Antibody Fv variants against a Shimia VOC family protein

The target was a VOC family protein from an unclassified Shimia, possibly a single domain of it.

Target sequence: MALAALTNIITLSISVSDRHASAAWFEEKLGFTLRYHLDDVGWSELNTKTDGVILGMGEQAEPKPGNCVPVFGVEDMEAARSALEAANVRFDGPTQEIPEMVKLATFYDPDNNAFMLAQDLSSQ

Starting heavy (HC) and light (LC) variable domains, each numbered sequentially: VH: EVQLVESGGSVVQPGRALRLSCAASGITFSKYFMYWVRQAPGKGLEWLGVILFSGSKAYYADSVKGRFTISRDNSKNTLYLQMNSLRIEDTAVYYCAKAEDNPFNLYALLDVWGQGTTVTVSS VL: QSVLTQPRSVSGSPGQSVTISCTGTSSVLGGDSYVSWYQQHPGKAPKFMIYDNYKRASGVPDRFSGSKSGNTASLIISGLQAEDEADYYCSSDIKFGVLVFGGGTQLTVL

Modelled complex:
Amino acid sequence: MALAALTNIITLSISVSDRHASAAWFEEKLGFTLRYHLDDVGWSELNTKTDGVILGMGEQAEPKPGNCVPVFGVEDMEAARSALEAANVRFDGPTQEIPEMVKLATFYDPDNNAFMLAQDLSSQ
Amino acid sequence: EVQLVESGGSVVQPGRALRLSCAASGITFSKYFMYWVRQAPGKGLEWLGVILFSGSKAYYADSVKGRFTISRDNSKNTLYLQMNSLRIEDTAVYYCAKAEDNPFNLYALLDVWGQGTTVTVSS
Amino acid sequence: QSVLTQPRSVSGSPGQSVTISCTGTSSVLGGDSYVSWYQQHPGKAPKFMIYDNYKRASGVPDRFSGSKSGNTASLIISGLQAEDEADYYCSSDIKFGVLVFGGGTQLTVL
């Protein structure tokens, strides 16, 4: 019985040094297609070849190898976080919100692998 | 070495405008949120605002909203503060600062500061 | 007038420990909120010291530590040295795009 109500979308998030160059690289090498660039927050998304799986790219000056974090979609961040915390799931700080864009929260499994929850706040 | 250098501070009369600059070096400037913080003589630090990576969006403290505008030119590695309708209480040292490099951490971790530029508003 | 309240001053002797408090309401410092600490010597820019309540910034001596319990964050300085004499500010992001600083605490090393 699932404690958190996840959507059917997963984003594989990575940090890259140049999102536009990386988007072109993935388009050329793996046939991914651009969803969008959000240059204000340094975020880009590509459609992968797998339904329901998105590649997300956050821009960082010096990205480190092995930086991929799975991001699970939720419709209600507060409900999902509360249910997981009641079950002693450890989170990294408060839920972060970029108004009208997204709510984000990082949590850990028992081996300290990092995962995120994301609630889409864009109503377009 | 990461450096931020403010300039443009001067003595001006109330009601006038002034533009401050902050030149950045040693970083890929466009990959950082940039901040303005001021400190009135003998007072504490006051956050003024933040501008996001591309410069198309900025957020302001209530004390300066509508009078101050933050902008950036990523091709020149330069942050700006346009101050309009200056008041005596805007007299302060003005600092620019950058956030730590982390695209998934939205906290204002101001890890590098300039040395400040002084604005004096007096009649 | 800051939503983060700090004592105006604290003092200690070389080699002793001092604690600088930073208190807010539950909406500002409650729960999972994160606090940072900055040091400022006279005439100088602030220096980034502590983040995420307890993590030291690069190059900060381990005699500086931080904690948070309830609505109060603390900066603890052990083994006080003369160069620790400075003003100290706590800060917190109260929401996206809104940062607040405490009023500052003057540390005197006697």
């Amino acid at each position: 019985m699932a404690l958190a109500a996840l959507t059917n979308i997963i984003t594989l998030s990575i940090s890259v040094s140049d999102r536009h160059a990386s988007a072109a690289w993935f388009e050329e090498k793996l046939g991914f297609t651009l969803r969008y660039h959000l240059d204000d927050v340094g975020w880009s998304e590509l459609n992968t070849k797998t339904d329901g799986v998105i590649l997300g790219m956050g821009e960082q000056a010096e990205p480190k190898p092995g930086n991929c974090v799975p991001v699970f979609g939720v419709e209600d961040m507060e409900a999902a976080r509360s249910a997981l915390e009641a079950a002693n799931v450890r989170f990294d700080g408060p839920t972060q919100e970029i108004p009208e864009m997204v709510k984000l929260a990082t949590f850990y499994d028992p081996d300290n692998n990092a995962f995120m929850l994301a609630q889409d706040l864009s109503s377009q | 070495e990461v450096q931020l250098v403010e300039s443009g501070g001067s003595v001006v009369q109330p009601g006038r405008a002034l533009r401050l600059s902050c030149a950045a070096s040693g970083i890929t400037f466009s990959k950082y949120f940039m901040y303005w913080v001021r400190q009135a003589p003998g007072k504490g630090l006051e956050w003024l605002g933040v501008i996001l990576f591309s410069g198309s969006k900025a957020y302001y403290a209530d004390s300066v909203k509508g009078r101050f505008t933050i902008s950036r030119d990523n091709s020149k590695n330069t942050l700006y503060l346009q101050m309009n309708s200056l008041r005596i209480e805007d007299t302060a040292v003005y600092y620019c600062a950058k956030a730590e490099d982390n695209p998934f951490n939205l906290y204002a971790l101001l890890d590098v500061w300039g040395q400040g530029t002084t604005v004096t508003v007096s009649s | 007038q800051s939503v983060l309240t700090q004592p105006r001053s604290v003092s200690g002797s070389p080699g002793q420990s001092v604690t600088i408090s930073c208190t807010g309401t539950s909406s500002v410092l409650g729960g999972d909120s994160y606090v940072s600490w900055y040091q400022q010597h006279p005439g100088k820019a602030p220096k980034f010291m502590i983040y995420d309540n307890y993590k030291r910034a690069s190059g900060v001596p381990d005699r500086f530590s931080g904690s948070k319990s309830g609505n109060t964050a603390s900066l603890i300085i052990s083994g006080l040295q003369a160069e620790d004499e400075a003003d100290y500010y706590c800060s917190s992001d109260i929401k996206f795009g809104v940062l607040v600083f405490g009023g500052g605490t003057q540390l005197t090393v006697l």

Every structure described here, and every gain, loss or lack of change, is a computational estimate rather than a measurement.

The first variant carried HC Y107V in CDR-H3, where the tyrosine lay against target P94 and Q96 and hydrogen bonded to the P94 backbone. Predicted affinity decreased. The valine variant could not be placed reliably on the target, so its contacts are unknown. A short, branched side chain presumably lacked the reach of the ring, and it had no hydroxyl to offer.

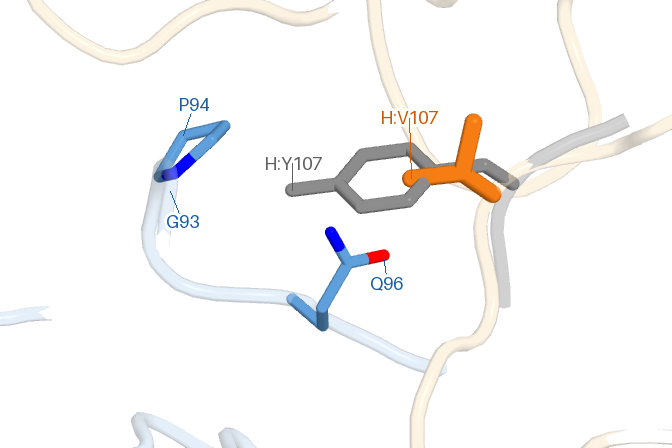
HC Y107V is shown with target G93, P94 and Q96, with the old side chain in gray, the new one in orange and target residues in blue. These views use one predicted model apiece and draw its polar contacts as dashes; the text follows the consensus of the predictions, so the two can differ.

LC D32Q replaced a CDR-L1 aspartate that formed a salt bridge with target R81, sat near the like charge of E85 on the same helix, and rested on G93 and P94. Predicted affinity was essentially unchanged, and the parent sequence was retained. Glutamine kept the contacts with G93 and P94 but had neither charge interaction. Losing an attraction and a repulsion together may have roughly canceled out.

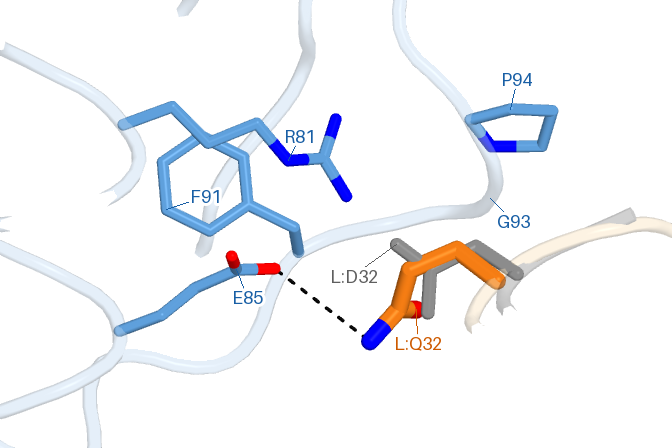
LC D32Q is shown with target R81, E85, G93 and P94.

HC N102A shortened a CDR-H3 asparagine that only grazed target Q60. The modelled interface improved, and this variant became the parent sequence. Alanine made equally little contact with Q60, so the contacts do not explain the gain. One possibility is that a small residue better suited the loop between HC D101 and HC P103, both of which engaged the target.

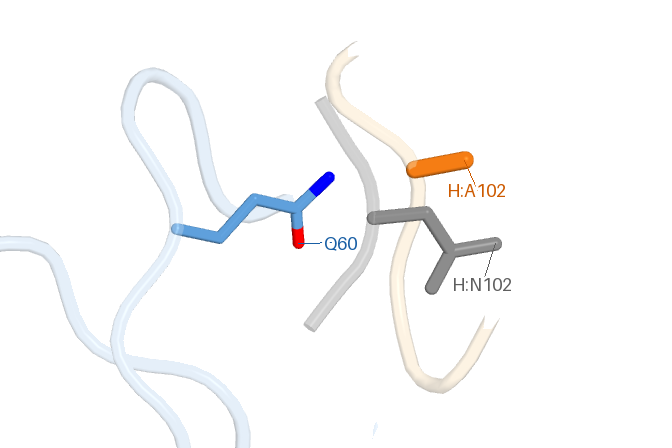
HC N102A is shown with target Q60.

In CDR-H2, HC K57M changed a lysine that had only marginal contact with target D40. The swap was disfavored by the calculation and was dropped. Methionine did pack against D40, but it put a nonpolar group beside a carboxylate and removed a positive charge near an acidic loop, which probably outweighed the added contact.

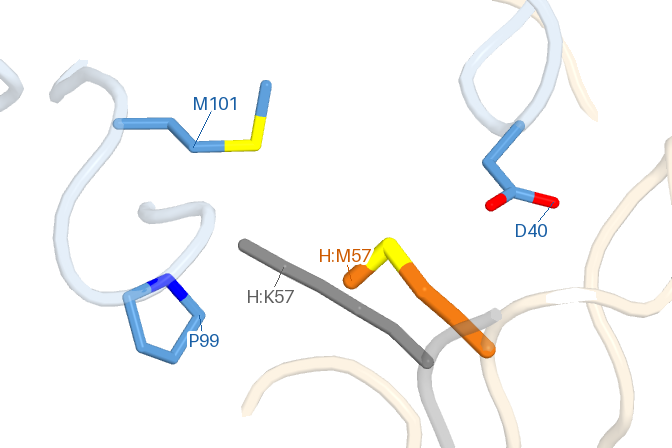
HC K57M is shown with target D40, P99 and M101.

HC Y107Q returned to the tyrosine lying over target P94 and Q96. This variant was predicted to bind more weakly than the parent sequence. Glutamine hardly reached Q96 and lost both the packing and the hydrogen bond at P94. Elsewhere, the backbone of HC L106 gained a hydrogen bond to target Q96, while HC S54 came away from target D39. A flexible amide was apparently a poor substitute for a broad ring.

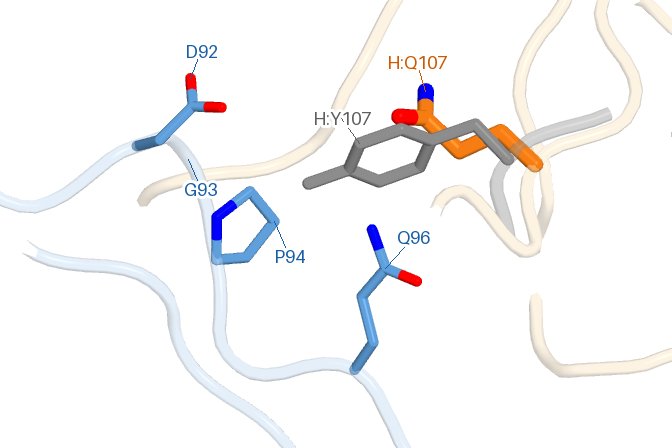
HC Y107Q is shown with target G93, P94 and Q96.

HC Y59L altered a tyrosine at the end of CDR-H2 that just brushed target P99. The modelled interface deteriorated. Leucine made no persistent contact with the target, although the backbone hydrogen bond from HC L106 to target Q96 appeared here too. So small a loss of contact hardly explains the result, and the tyrosine may instead have helped support the neighboring binder loops.

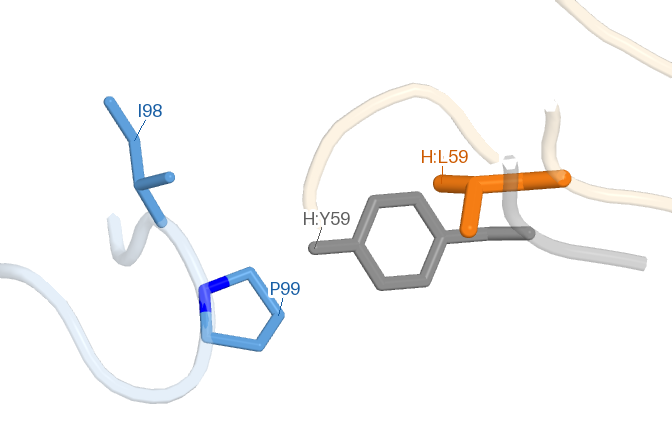
HC Y59L is shown with target I98 and P99.

LC D32E lengthened the aspartate that paired with target R81 near E85, while keeping its charge. The variant was expected to be a weaker binder and was set aside. Glutamate still rested on target G93 and P94, but the salt bridge was gone, as was the close approach to E85. Since glutamine had lost the same bridge without penalty, the likelier cost was an unpaired negative charge at the interface.

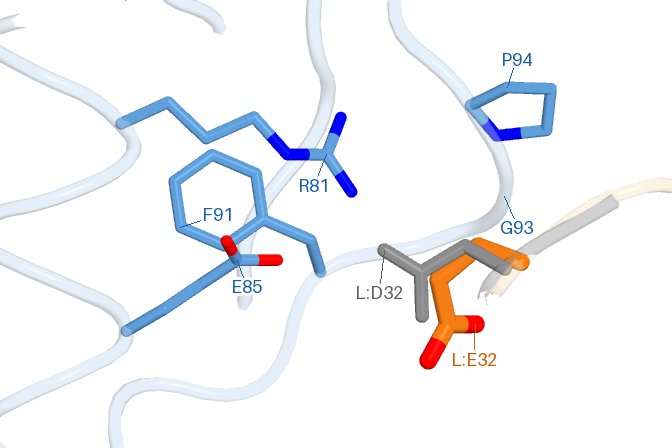
LC D32E is shown with target R81, E85, G93 and P94.

HC Y107H put a smaller, more polar ring in place of the tyrosine that contacted target P94 and Q96. Predicted affinity decreased. Histidine hydrogen bonded to Q96 but no longer touched P94. Packing was also lost between HC D101 and target A61, HC P103 and target Q60, and LC F96 and target E97. Together with valine and glutamine, this suggested that the site needed the size and reach of tyrosine more than just a polar partner.

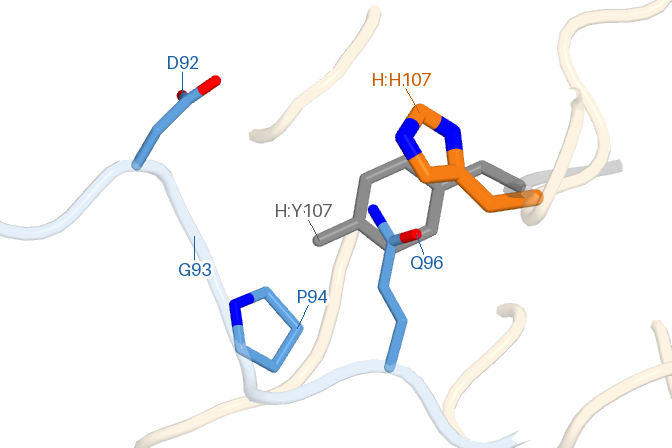
HC Y107H is shown with target G93, P94 and Q96.

The next variant combined HC K31Y and HC Y59I. The CDR-H1 lysine had a salt bridge to target E59, a hydrogen bond to the S17 backbone, and packing against E59 and A61, whereas the tyrosine only skimmed target P99. The pair was disfavored by the calculation. HC Y31 kept the S17 bond and packed along target E59, Q60 and A61, but could not form the salt bridge. HC I59 had no lasting target contact, and HC D101 lost its packing on target A61 and its bond to the E62 backbone. The missing charge pair may have mattered, but leucine alone at HC 59 had also been disfavored, so neither swap can be singled out.

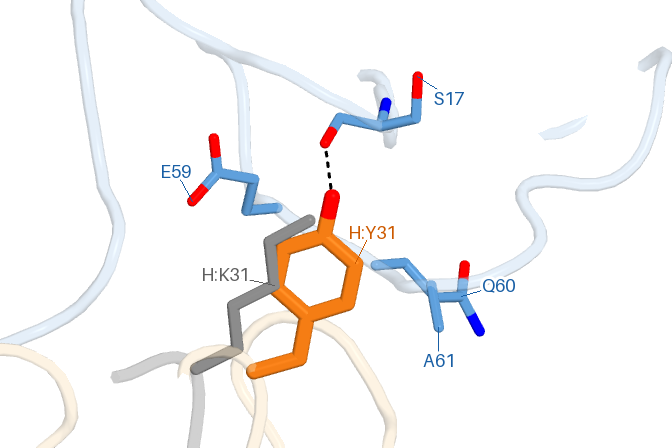
HC K31Y is shown with target S17, E59, Q60 and A61.

HC L52R introduced a positive charge in CDR-H2, where leucine packed against target D40. Predicted affinity decreased sharply, and no dependable bound structure emerged. Although arginine might seem a natural partner for aspartate, this position probably had too little room for a long, charged side chain.

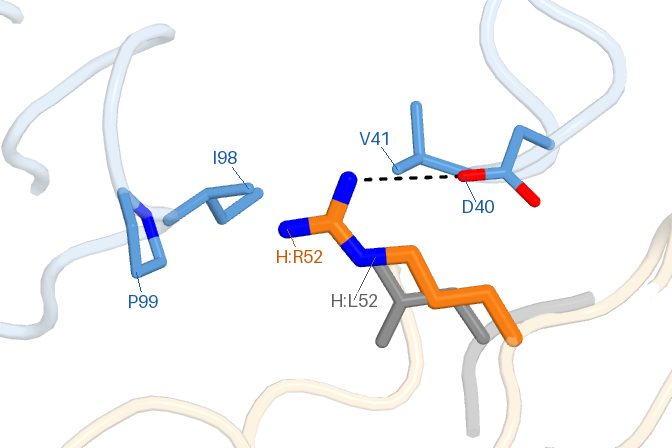
HC L52R is shown with target D40, V41, I98 and P99.

LC D93Q changed a CDR-L3 aspartate that had no consistent contact with the target. The variant was predicted to bind more tightly and became the new parent sequence, with HC N102A still in place. Glutamine came just within reach of target Q96, while LC F96 lost its packing on target E97. These small shifts say little about the gain, but removing a negative charge facing an acidic target may have helped.

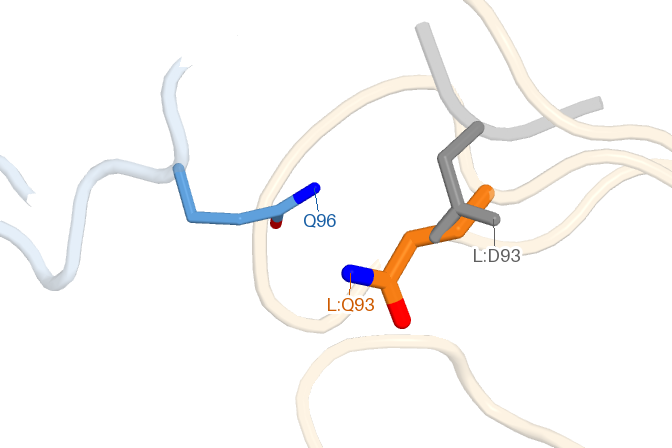
LC D93Q is shown with target Q96.

HC S56K replaced a CDR-H2 serine that hydrogen bonded to target D40. The calculation showed no clear preference, so the serine stayed. Lysine lost the bond and made only glancing contact with D40. Either the serine bond contributed little, or a general attraction to the acidic loop made up for it.

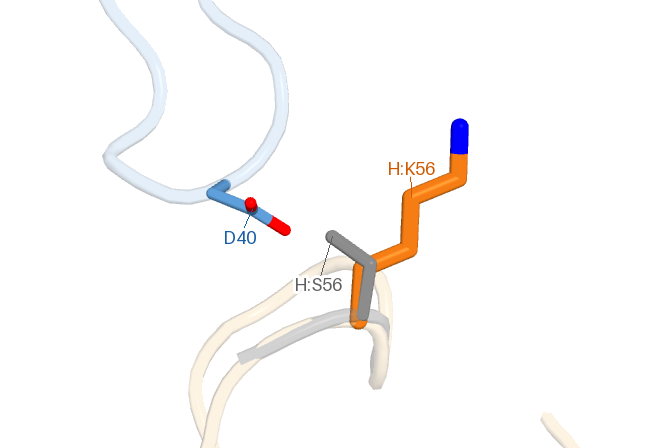
HC S56K is shown with target D40.

HC K31R and HC F104H were then tried together. The lysine contacted target S17, E59 and A61, and the CDR-H3 phenylalanine sat against target W43 and L104. This variant was expected to be a much weaker binder, and its position on the target was too uncertain to assign contacts. A polar imidazole may have suited the hydrophobic patch poorly, or the bulkier arginine may have upset the fit near E59. Neither swap was tested alone.

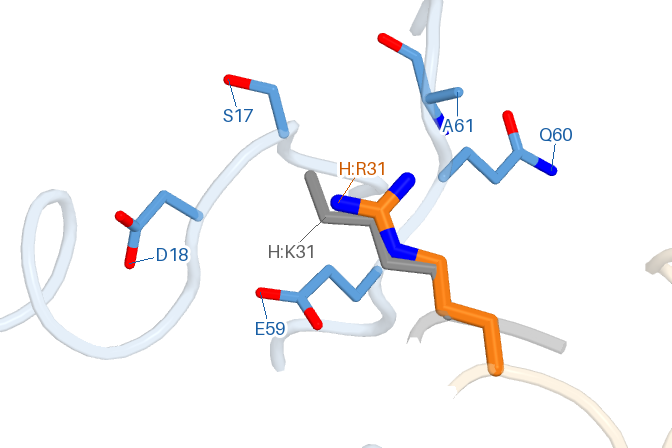
HC K31R is shown with target S17, E59, Q60 and A61.

HC F53R and HC S54A changed adjacent CDR-H2 residues. The phenylalanine lay along target D40, V41 and G42, with a main-chain hydrogen bond to D40, while the serine packed on D39 and D40 and hydrogen bonded to D40. The modelled interface improved, and both swaps entered the parent sequence. Arginine preserved the phenylalanine's contacts and added a hydrogen bond to the backbone of target E59. Alanine kept the packing, and the backbones of HC A54, G55, S56 and K57 now all hydrogen bonded to target D40. The earlier HC S56 bond to D40 was lost, as was packing of HC K31 on target E59 and HC Y32 on target A61. The loop appeared to cradle the aspartate with its backbone amides, a common way to hold a carboxylate, though the gain cannot be divided between the swaps.

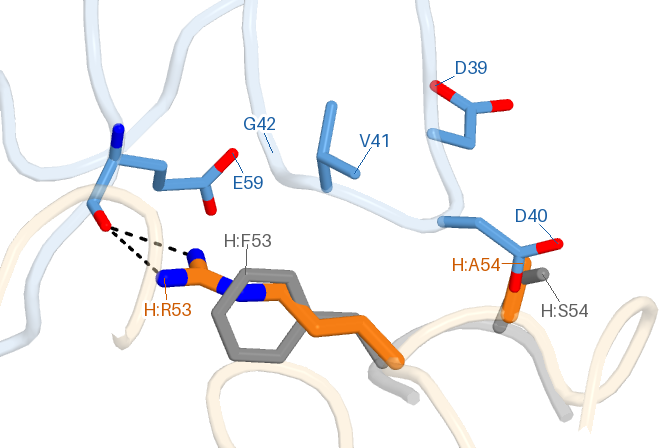
HC F53R and HC S54A are shown with target D39, D40, V41, G42 and E59.

Another variant paired HC S56R with LC D32N. The serine now bonded to target D40 through its backbone, and the aspartate still bridged to target R81, near E85 and against G93 and P94. Predicted affinity stayed about level, and neither swap was kept. Arginine retained the backbone bond, packed on D40 and formed a salt bridge with target D39. Asparagine kept its packing and exchanged the R81 bridge for a hydrogen bond to E85. The effects may have offset each other, although the neutral results for HC S56K and LC D32Q suggest that both were simply small.

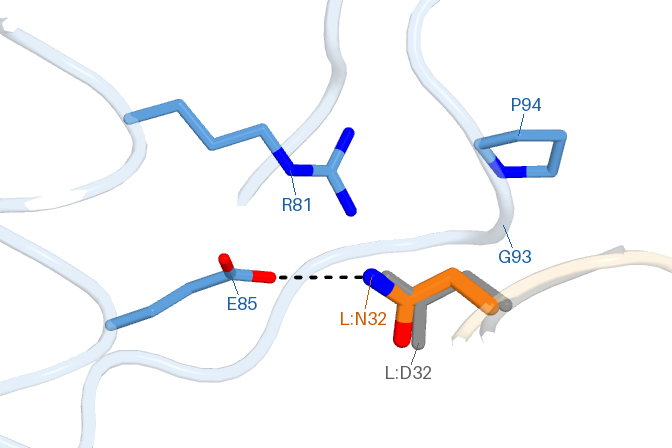
LC D32N is shown with target R81, E85, G93 and P94.

HC A54P placed proline where alanine packed on target D39 and D40 and gave a backbone hydrogen bond to D40. The variant was predicted to bind far more weakly and was discarded. Proline kept the packing, but it has no amide hydrogen to donate, and the D40 bonds from both HC 54 and HC G55 disappeared. HC R53 also lost its packing on D40, and HC K31 its salt bridge to target E59. New hydrogen bonds from HC S56 to D40 and from the HC D101 backbone to target Q60, along with packing of HC F104 on target V41, did not compensate. Disruption of the backbone cradle was the likely cause.

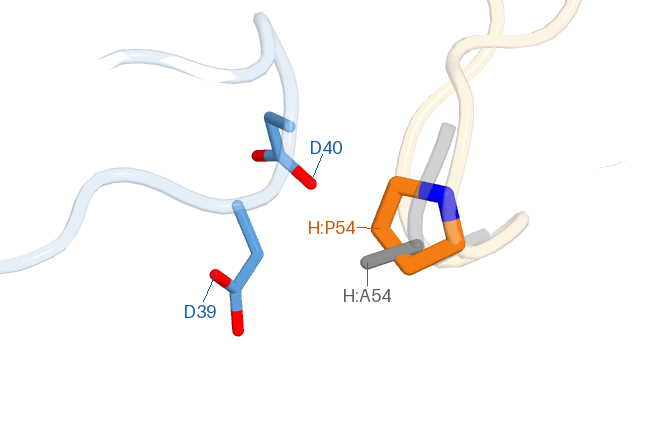
HC A54P is shown with target D39 and D40.

The best design overall carried HC F53R, HC S54A, HC N102A and LC D93Q. It was predicted to bind far more tightly than the starting antibody, and its interface was modelled with confidence. In that model, LC Q93 hydrogen bonded to target Q96, and HC Y107 packed on Q96 without its earlier P94 contacts.

Final sequences: VH: EVQLVESGGSVVQPGRALRLSCAASGITFSKYFMYWVRQAPGKGLEWLGVILRAGSKAYYADSVKGRFTISRDNSKNTLYLQMNSLRIEDTAVYYCAKAEDAPFNLYALLDVWGQGTTVTVSS VL: QSVLTQPRSVSGSPGQSVTISCTGTSSVLGGDSYVSWYQQHPGKAPKFMIYDNYKRASGVPDRFSGSKSGNTASLIISGLQAEDEADYYCSSQIKFGVLVFGGGTQLTVL

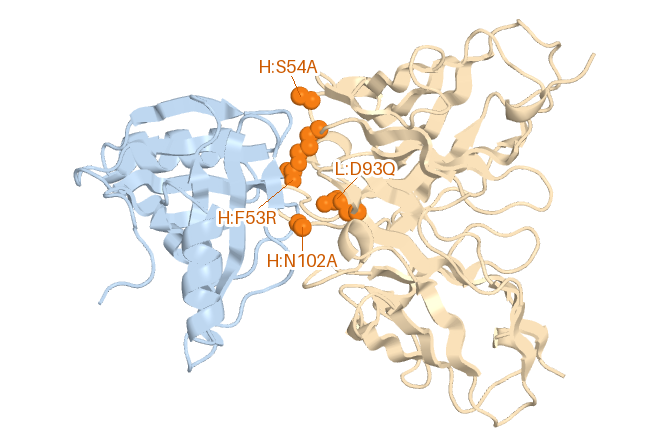
The whole final complex is shown with the target in pale blue, the binder in pale orange and the side chains that differ from the start as orange spheres.

Overall, the predictions favored a CDR-H2 that wrapped target D40 in backbone hydrogen bonds, with leucine at HC 52 and arginine and alanine together at HC 53 and 54. They favored keeping lysine at HC 31 opposite target E59, lysine at HC 57, and tyrosine at HC 59 and 107. Hydrophobic side chains at HC F104, HC L106 and LC F96 covered the target surface formed by W43, I98, P99 and L104, although none was varied alone. HC D101, HC P103 and LC Y34 supplied further contacts but went untested. Small alanine was preferred at HC 102 and neutral glutamine at LC 93, while HC 56 tolerated basic residues and LC 32 tolerated amides. The calculations argued against proline at HC 54, arginine at HC 52, smaller residues at HC 59 or 107, methionine at HC 57, glutamate at LC 32, and the combination of HC K31R with HC F104H.